# Reading a minibinder's interface with acylphosphatase

Our target is acylphosphatase from Drosophila.

Target sequence: MASVFACEFEVFGKVQGVYFRRHAEIKAKTLGLRGWCMNTASGTVRGYIEGPRVEVNLMKEWLKTTGSPSSNVQKAVFSTDHEKRDYAFKNFQILPDMHKDSHHQHHHRNQHHHQQTSHREKTKRH

Starting binder: MEKMIEKIYENLYEALEELEKAGIEVTEEEKEKLLSLLEIAAKGMSSEYIKNLKLFYEILHKAVKKNKEHGEKAEKAFFEALDLIEEYVKEMNQ

Predicted starting complex, target first:
Amino acid sequence: MASVFACEFEVFGKVQGVYFRRHAEIKAKTLGLRGWCMNTASGTVRGYIEGPRVEVNLMKEWLKTTGSPSSNVQKAVFSTDHEKRDYAFKNFQILPDMHKDSHHQHHHRNQHHHQQTSHREKTKRH
Amino acid sequence: MEKMIEKIYENLYEALEELEKAGIEVTEEEKEKLLSLLEIAAKGMSSEYIKNLKLFYEILHKAVKKNKEHGEKAEKAFFEALDLIEEYVKEMNQ
């Protein structure tokens, strides 16, 4: 029975607003990998991949050297790969942006207290 | 739902038009695979859906490299169609 390998990643460069996460999702699903990715407030894409060793390494190479067609990857940073017994995720997902701002979040009321701002509509992933 | 389907196909056809403007030759078989994405997704044929997405990932990559303006327009239209397909399937399942 094959082991599950996993790592976290962060990709730097022109990687937001260029459909990076959508291409990463397609690539990960094509390789049979599970996990997630998201845009960060600092302009990077962070994520997590898990699956067979070879496919994890193929994905790491894609994240480091290629990215989406309109992107410009400057570097990618990976955690140490770790071996797992079971998958933590059932699929590969794009998560909401990390910097989903608190200005759209009313904390209420109370006093004194925050009010939820208008919700920022979830934009198309690119 | 009918208006959503119309928007899906409008975006899929726009993607094909922009691919042509970018100088990309898309075979009739490839066009059929693109235009069948909604049906495949609605039937829950996940493996076929992913296979067709992989094909268009490669086509879009070539298009943007060959002609940035039209390649990016094709890419935008393609992913707008995918977003709508995903929404359609979600609403179909409640």
């Amino acid at each position: 029975m094959a082991s599950v390998f996993a790592c976290e990643f962060e990709v730097f460069g022109k990687v937001q607003g260029v459909y990076f996460r959508r291409h990463a999702e397609i690539k990960a699903k094509t390789l049979g990998l599970r996990g997630w990715c998201m845009n960060t407030a600092s302009g990077t894409v962070r994520g997590y991949i898990e699956g067979p060793r070879v496919e994890v390494n193929l994905m790491k190479e894609w994240l480091k050297t290629t990215g989406s067609p309109s992107s410009n990857v400057q570097k990618a940073v990976f955690s140490t790969d770790h071996e797992k017994r079971d998958y933590a995720f059932k699929n590969f997902q794009i998560l909401p942006d990390m910097h989903k701002d608190s200005h759209h979040q009313h904390h209420h009321r109370n006093q004194h207290h925050h009010q939820q701002t208008s919700h920022r509509e979830k934009t198309k992933r690119h | 739902m009918e208006k959503m389907i119309e928007k899906i196909y409008e975006n899929l056809y726009e993607a094909l038009e922009e691919l042509e403007k970018a100088g990309i030759e898309v075979t009739e078989e490839e066009k059929e695979k693109l235009l069948s994405l909604l049906e495949i997704a609605a039937k829950g044929m996940s493996s076929e859906y992913i296979k067709n997405l992989k094909l268009f990932y490669e086509i879009l990559h070539k298009a943007v490299k060959k002609n940035k303006e039209h390649g990016e327009k094709a890419e935008k239209a393609f992913f707008e169609a995918l977003d709508l397909i995903e929404e359609y399937v979600k609403e179909m399942n409640q």

Every structure and outcome here is a model prediction, so experiments might tell a different story.

## 1. E86Y

Let's begin on binder helix 4, where E86 forms a salt bridge with target R22 and sits near the like-charged target E25. We make it a tyrosine.

Predicted binding is far weaker, and the binder can no longer be placed reliably. Losing the attraction to arginine may outweigh any relief from repulsion. The starting sequence remains our working design.

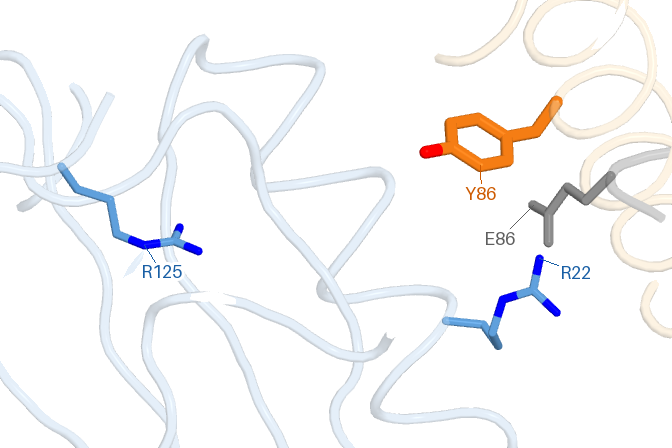
E86Y beside target R22 and R125, with the old side chain in gray, the new one in orange and target residues in blue. These views use one predicted model apiece and draw its polar contacts as dashes; some don't hold up in repeat predictions, and the text doesn't count them.

## 2. K54G

Over on binder helix 3, K54 rests against target T30. Glycine removes its side chain altogether.

This is predicted to be helpful. G54 only grazes target I26 and T30, so perhaps the lysine was crowding that surface. K54G enters the working design.

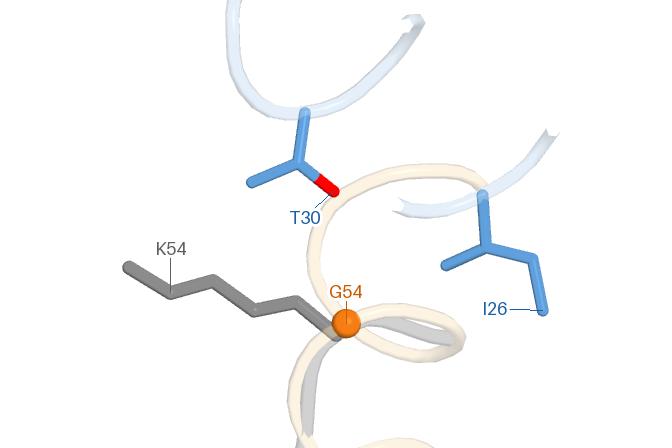
K54G with target I26 and T30.

## 3. L82W

Now take L82, which lies against target R22 from binder helix 4, and enlarge it to tryptophan.

The modelled interaction is about as strong as before. W82 reaches target R22, E25 and I26, but among other adjustments, binder L53 loses contact with that isoleucine. The changes may cancel out, and we keep leucine.

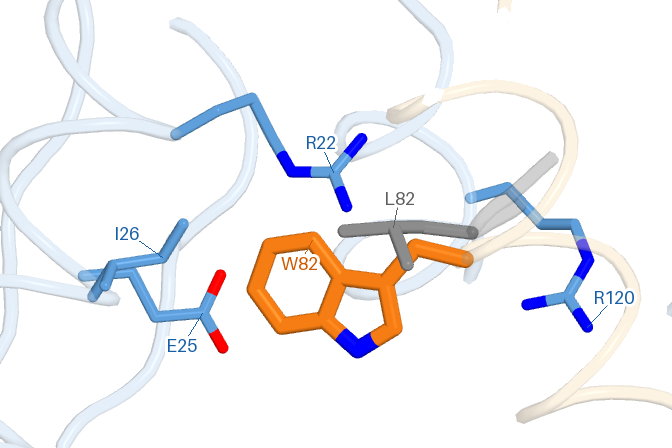
L82W among target R22, E25, I26 and R120.

## 4. E86F

In the working design, binder E86 is still near target E25, though it now pairs with target R120. This variant puts phenylalanine there.

We get a large predicted loss, with no dependable arrangement of the complex. Both aromatic substitutions remove a negative charge and add bulk, and either effect could be responsible. Glutamate stays.

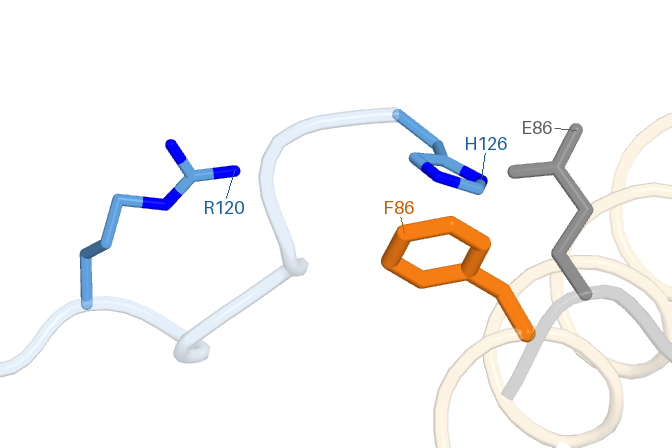
E86F near target R120 and H126.

## 5. H61T

From binder helix 3, H61 touches S68 and P69 in a target loop. What happens with threonine?

Predicted binding hardly changes. T61 keeps only the proline contact, while the binder shifts so that its Y57 meets target P69 and hydrogen-bonds to the backbone of target G67. That may compensate for the smaller side chain. We continue with histidine.

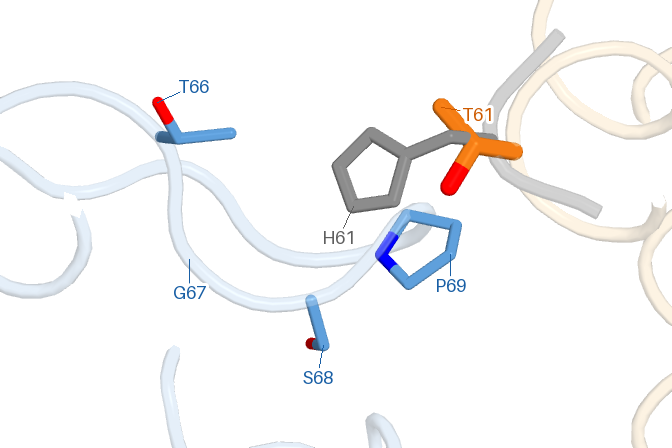
H61T alongside target T66, G67, S68 and P69.

## 6. F79A

Look next at F79 on binder helix 4, nestled among target Y19, R22, H23 and I26. We cut it back to alanine.

The substitution is expected to hurt badly. There is no trustworthy placement to inspect, but a methyl group probably leaves much of the ring's space empty. We set this variant aside.

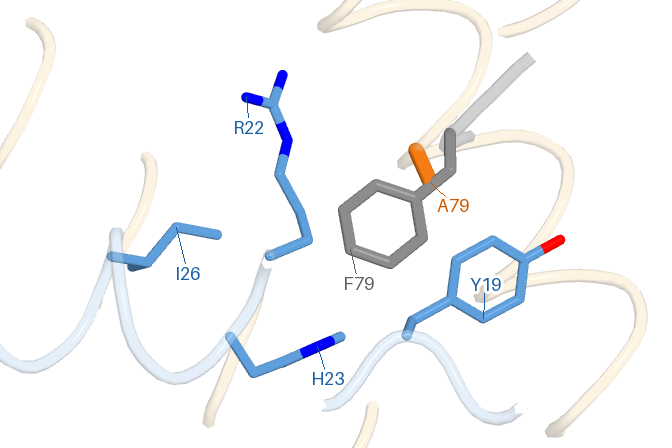
F79A with target Y19, R22, H23 and I26.

## 7. F79I

Suppose binder F79, with those same neighbours, becomes isoleucine, a branched hydrophobic residue.

Predicted binding is weaker than for the working design, though the drop is smaller than with alanine. I79 touches target Y19 and R22 but misses H23 and I26, and binder E72 loses its hydrogen bond to target S70. The site seems to need the ring's reach, so phenylalanine remains.

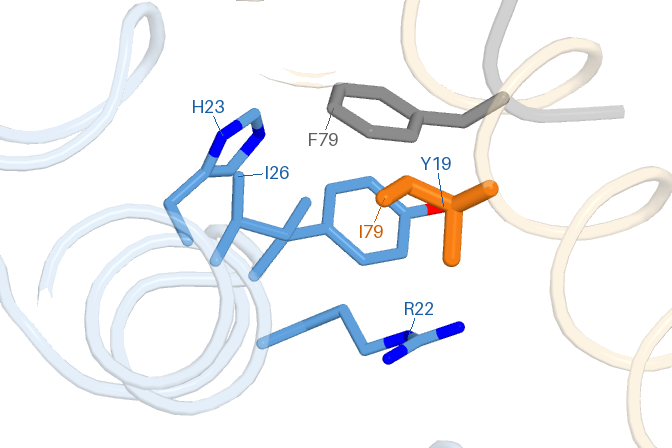
F79I amid target Y19, R22, H23 and I26.

## 8. L53A

Back on binder helix 3, L53 leans on target I26. We shorten it to alanine.

The modelled interaction gets much stronger. A53 only brushes target I26, but binder I50 now meets target T30, and binder Y57 gains contact with target P69 and a hydrogen bond to the target's G67 backbone. Binder H61 and E72 lose their links to target S68 and S70, respectively. Less bulk plausibly lets the helix settle into a better overall fit. We carry L53A forward with K54G.

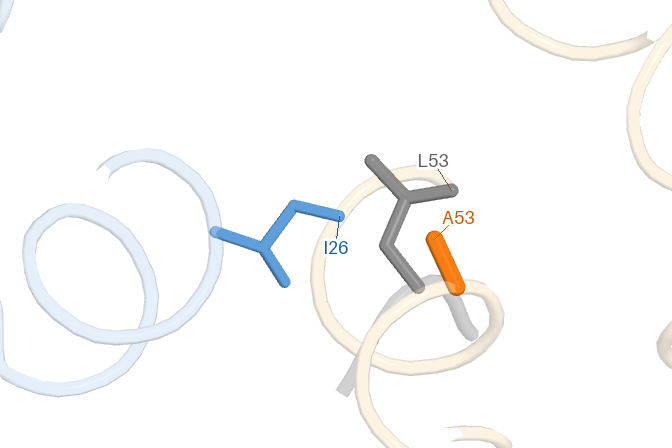
L53A opposite target I26.

## 9. N11D

N11, on binder helix 1, makes no lasting contact with the target. Aspartate gives it a negative charge with little change in shape.

This is predicted to be harmless, but no help either. D11 also lacks a steady partner on the target, which probably explains the indifference. We retain asparagine.

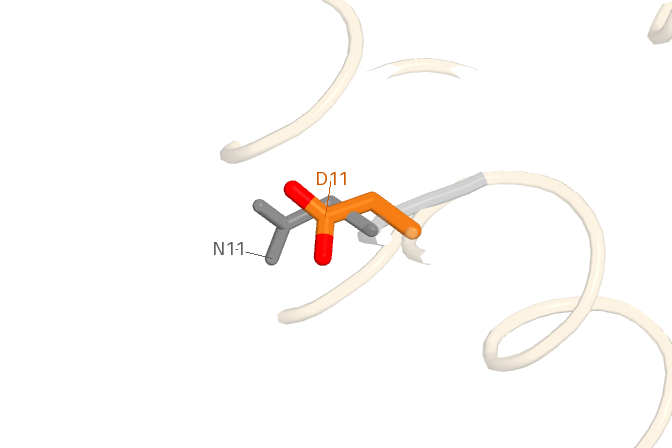
N11D, with no target residue near enough to be drawn.

## 10. Y57F

Y57 on binder helix 3 currently touches target H23, W62, S68 and P69, with hydrogen bonds to W62 and the G67 backbone. Phenylalanine removes just its hydroxyl.

The predicted loss is large. F57 sits against target H23 and I26 with neither hydrogen bond, although binder H61 takes up a bond to target G67. Perhaps a bulky ring here is only worth accommodating when a polar group anchors it. The working design is unchanged.

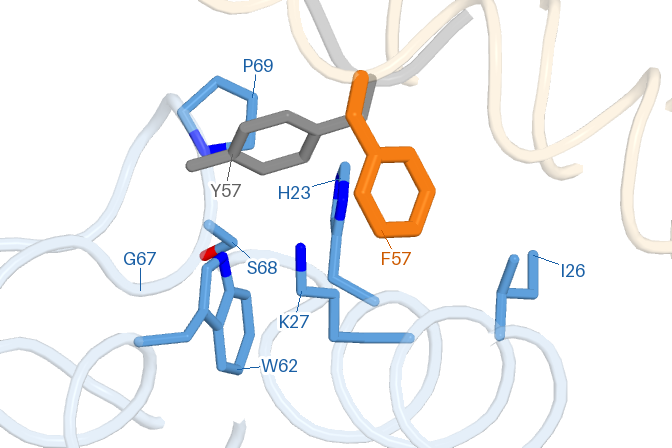
Y57F with target residues including H23, I26, W62, G67 and P69.

## 11. I50A

Earlier in the same binder helix, I50 lies against target K29 and T30. This variant trims it to alanine.

Modelled binding becomes far weaker. A50 still touches target K29, and its backbone hydrogen-bonds to target T30, so the contacts alone don't explain the size of the drop. Reduced hydrophobic burial is one possibility. Isoleucine stays.

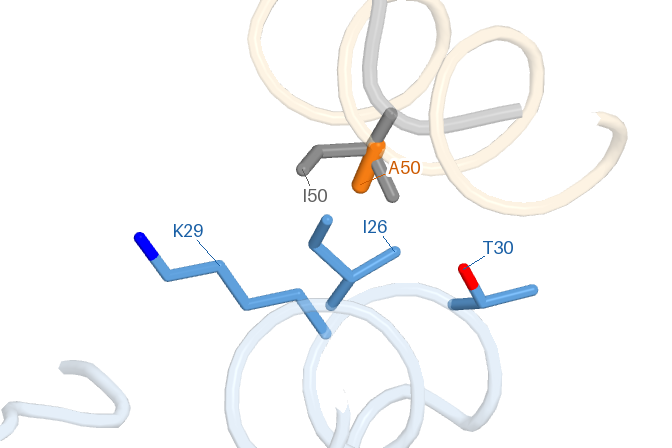
I50A next to target I26, K29 and T30.

## 12. D83Y

On binder helix 4, D83 makes a salt bridge with target R22. We exchange it for tyrosine.

That is predicted to be very harmful. Y83 scarcely reaches the arginine, and a glancing contact from a neutral ring is probably a poor replacement for a charge pair. We keep aspartate.

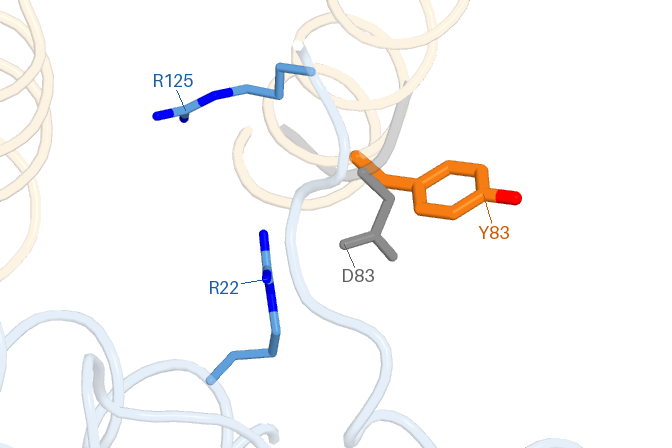
D83Y beside target R22 and R125.

## 13. Y57S

Return to binder Y57, lying against target H23, W62, S68 and P69 and hydrogen-bonded to W62 and the G67 backbone. This time it becomes serine.

Here we have a predicted gain. S57 hydrogen-bonds to target H23, binder L60 closes against that histidine, and binder H61 bonds to the backbone of target G67. Binder I50 trades target T30 for I26, while binder E75 gives up a bond to target S70.

Compare phenylalanine, which kept the bulk without the hydroxyl. Serine offers a hydroxyl without the bulk, apparently leaving its neighbours room to engage. Y57S joins the working design.

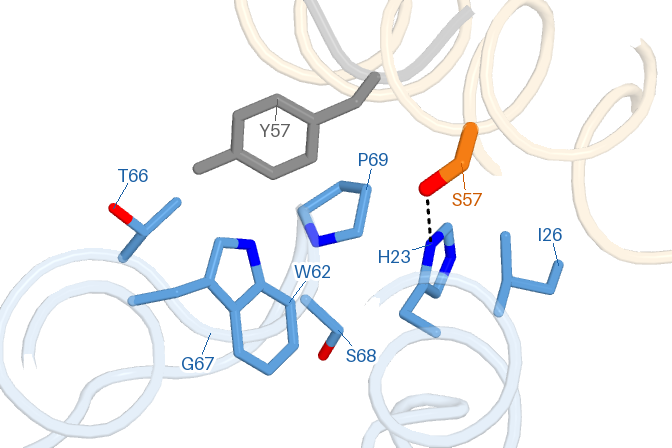
Y57S with target residues including H23, I26, W62 and G67.

## 14. L60I

L60 on binder helix 3 now touches target H23. Isoleucine keeps its size but moves the branch closer to the backbone.

Predicted binding stays about level. I60 only skims target H23, and binder S57 swaps its hydrogen bond there for contact with target I26. Meanwhile, binder K65 meets target P69 and bonds to its backbone, possibly balancing the losses. Leucine is retained.

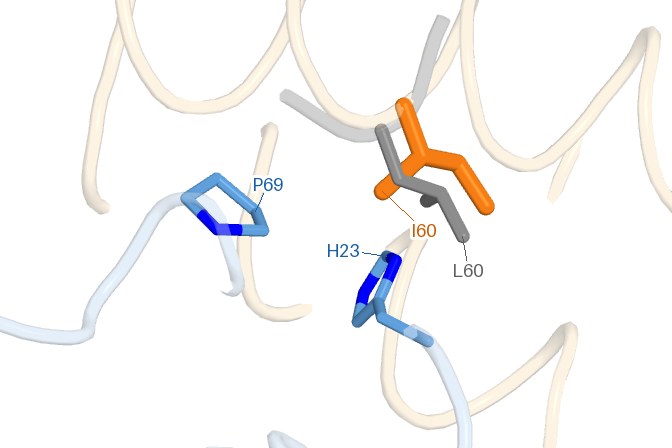
L60I near target H23 and P69.

## 15. E75P

Consider E75 on binder helix 4, which rests on target Y19 and hydrogen-bonds to target H23. We substitute proline.

The modelled interaction gets much weaker. P75 keeps the tyrosine contact but loses the hydrogen bond. That loss is a likely cause, although proline can also distort a helix. We don't adopt it.

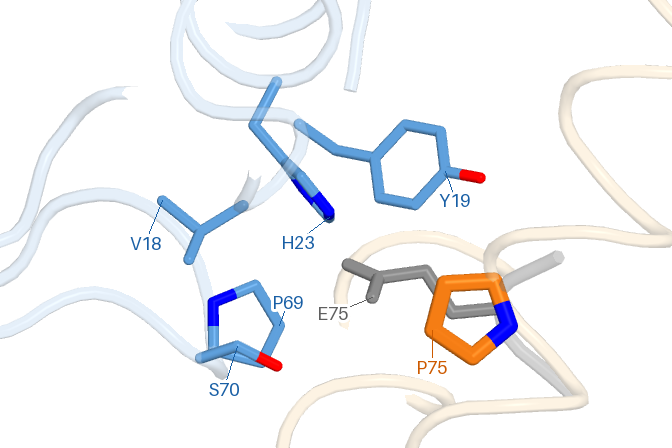
E75P with target V18, Y19, H23, P69 and S70.

## 16. E75A

Again we start from binder E75, in contact with target Y19 and H23. Now it becomes alanine, which is small and comfortable in helices.

This is expected to hurt greatly. A75 makes no persistent contact with the target. Since helix distortion is unlikely here, the two variants together point to the glutamate's own interactions, especially its bond to target H23. Glutamate remains.

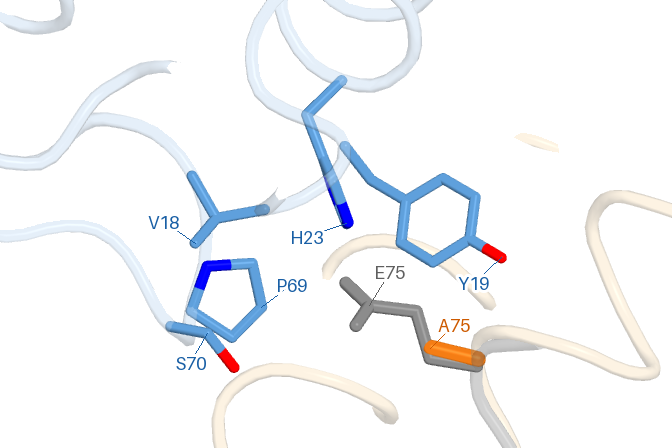
E75A beside target V18, Y19, H23, P69 and S70.

## What this target wants from a binder

The best design overall is K54G/L53A/Y57S, with far stronger predicted binding than the start and a confidently modelled interface.

Final binder: MEKMIEKIYENLYEALEELEKAGIEVTEEEKEKLLSLLEIAAKGMSSEYIKNAGLFSEILHKAVKKNKEHGEKAEKAFFEALDLIEEYVKEMNQ

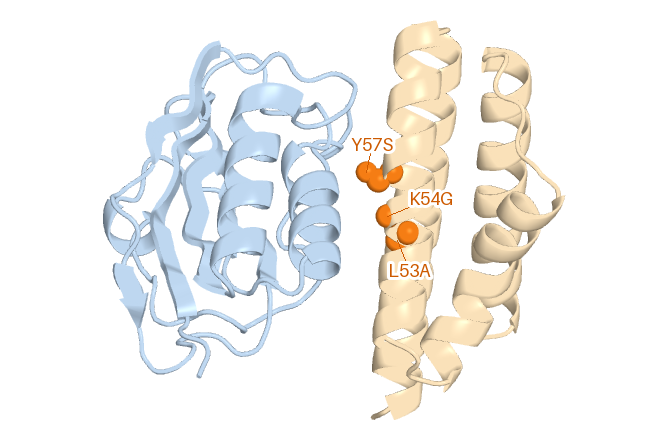
The whole final complex, with the target in pale blue, the binder in pale orange and the side chains changed by K54G/L53A/Y57S as orange spheres.

So what should we take away? On binder helix 4, the predictions favor an aromatic ring at 79 spanning target Y19, R22, H23 and I26. Around it they favor acidic side chains: binder E75 to hydrogen-bond with target H23, and binder D83 and E86 to pair with target R22.

On binder helix 3, they favor a substantial hydrophobic residue at 50, against target I26 and K29, followed by small residues at 53 and 54 and a small hydrogen-bonding one at 57, facing target H23. Binder L60 also meets that histidine, while binder H61 and V64 cover target P69. Binder positions 60, 61 and 82 each tolerate the substitution tried, as does the distant position 11.

The predictions argue against shrinking binder I50 or F79, removing the acidic anchors, or leaving a ring without its hydroxyl at 57. They favor keeping those anchors while trimming side chains in the middle of helix 3, where extra room appears to let the two surfaces fit more closely.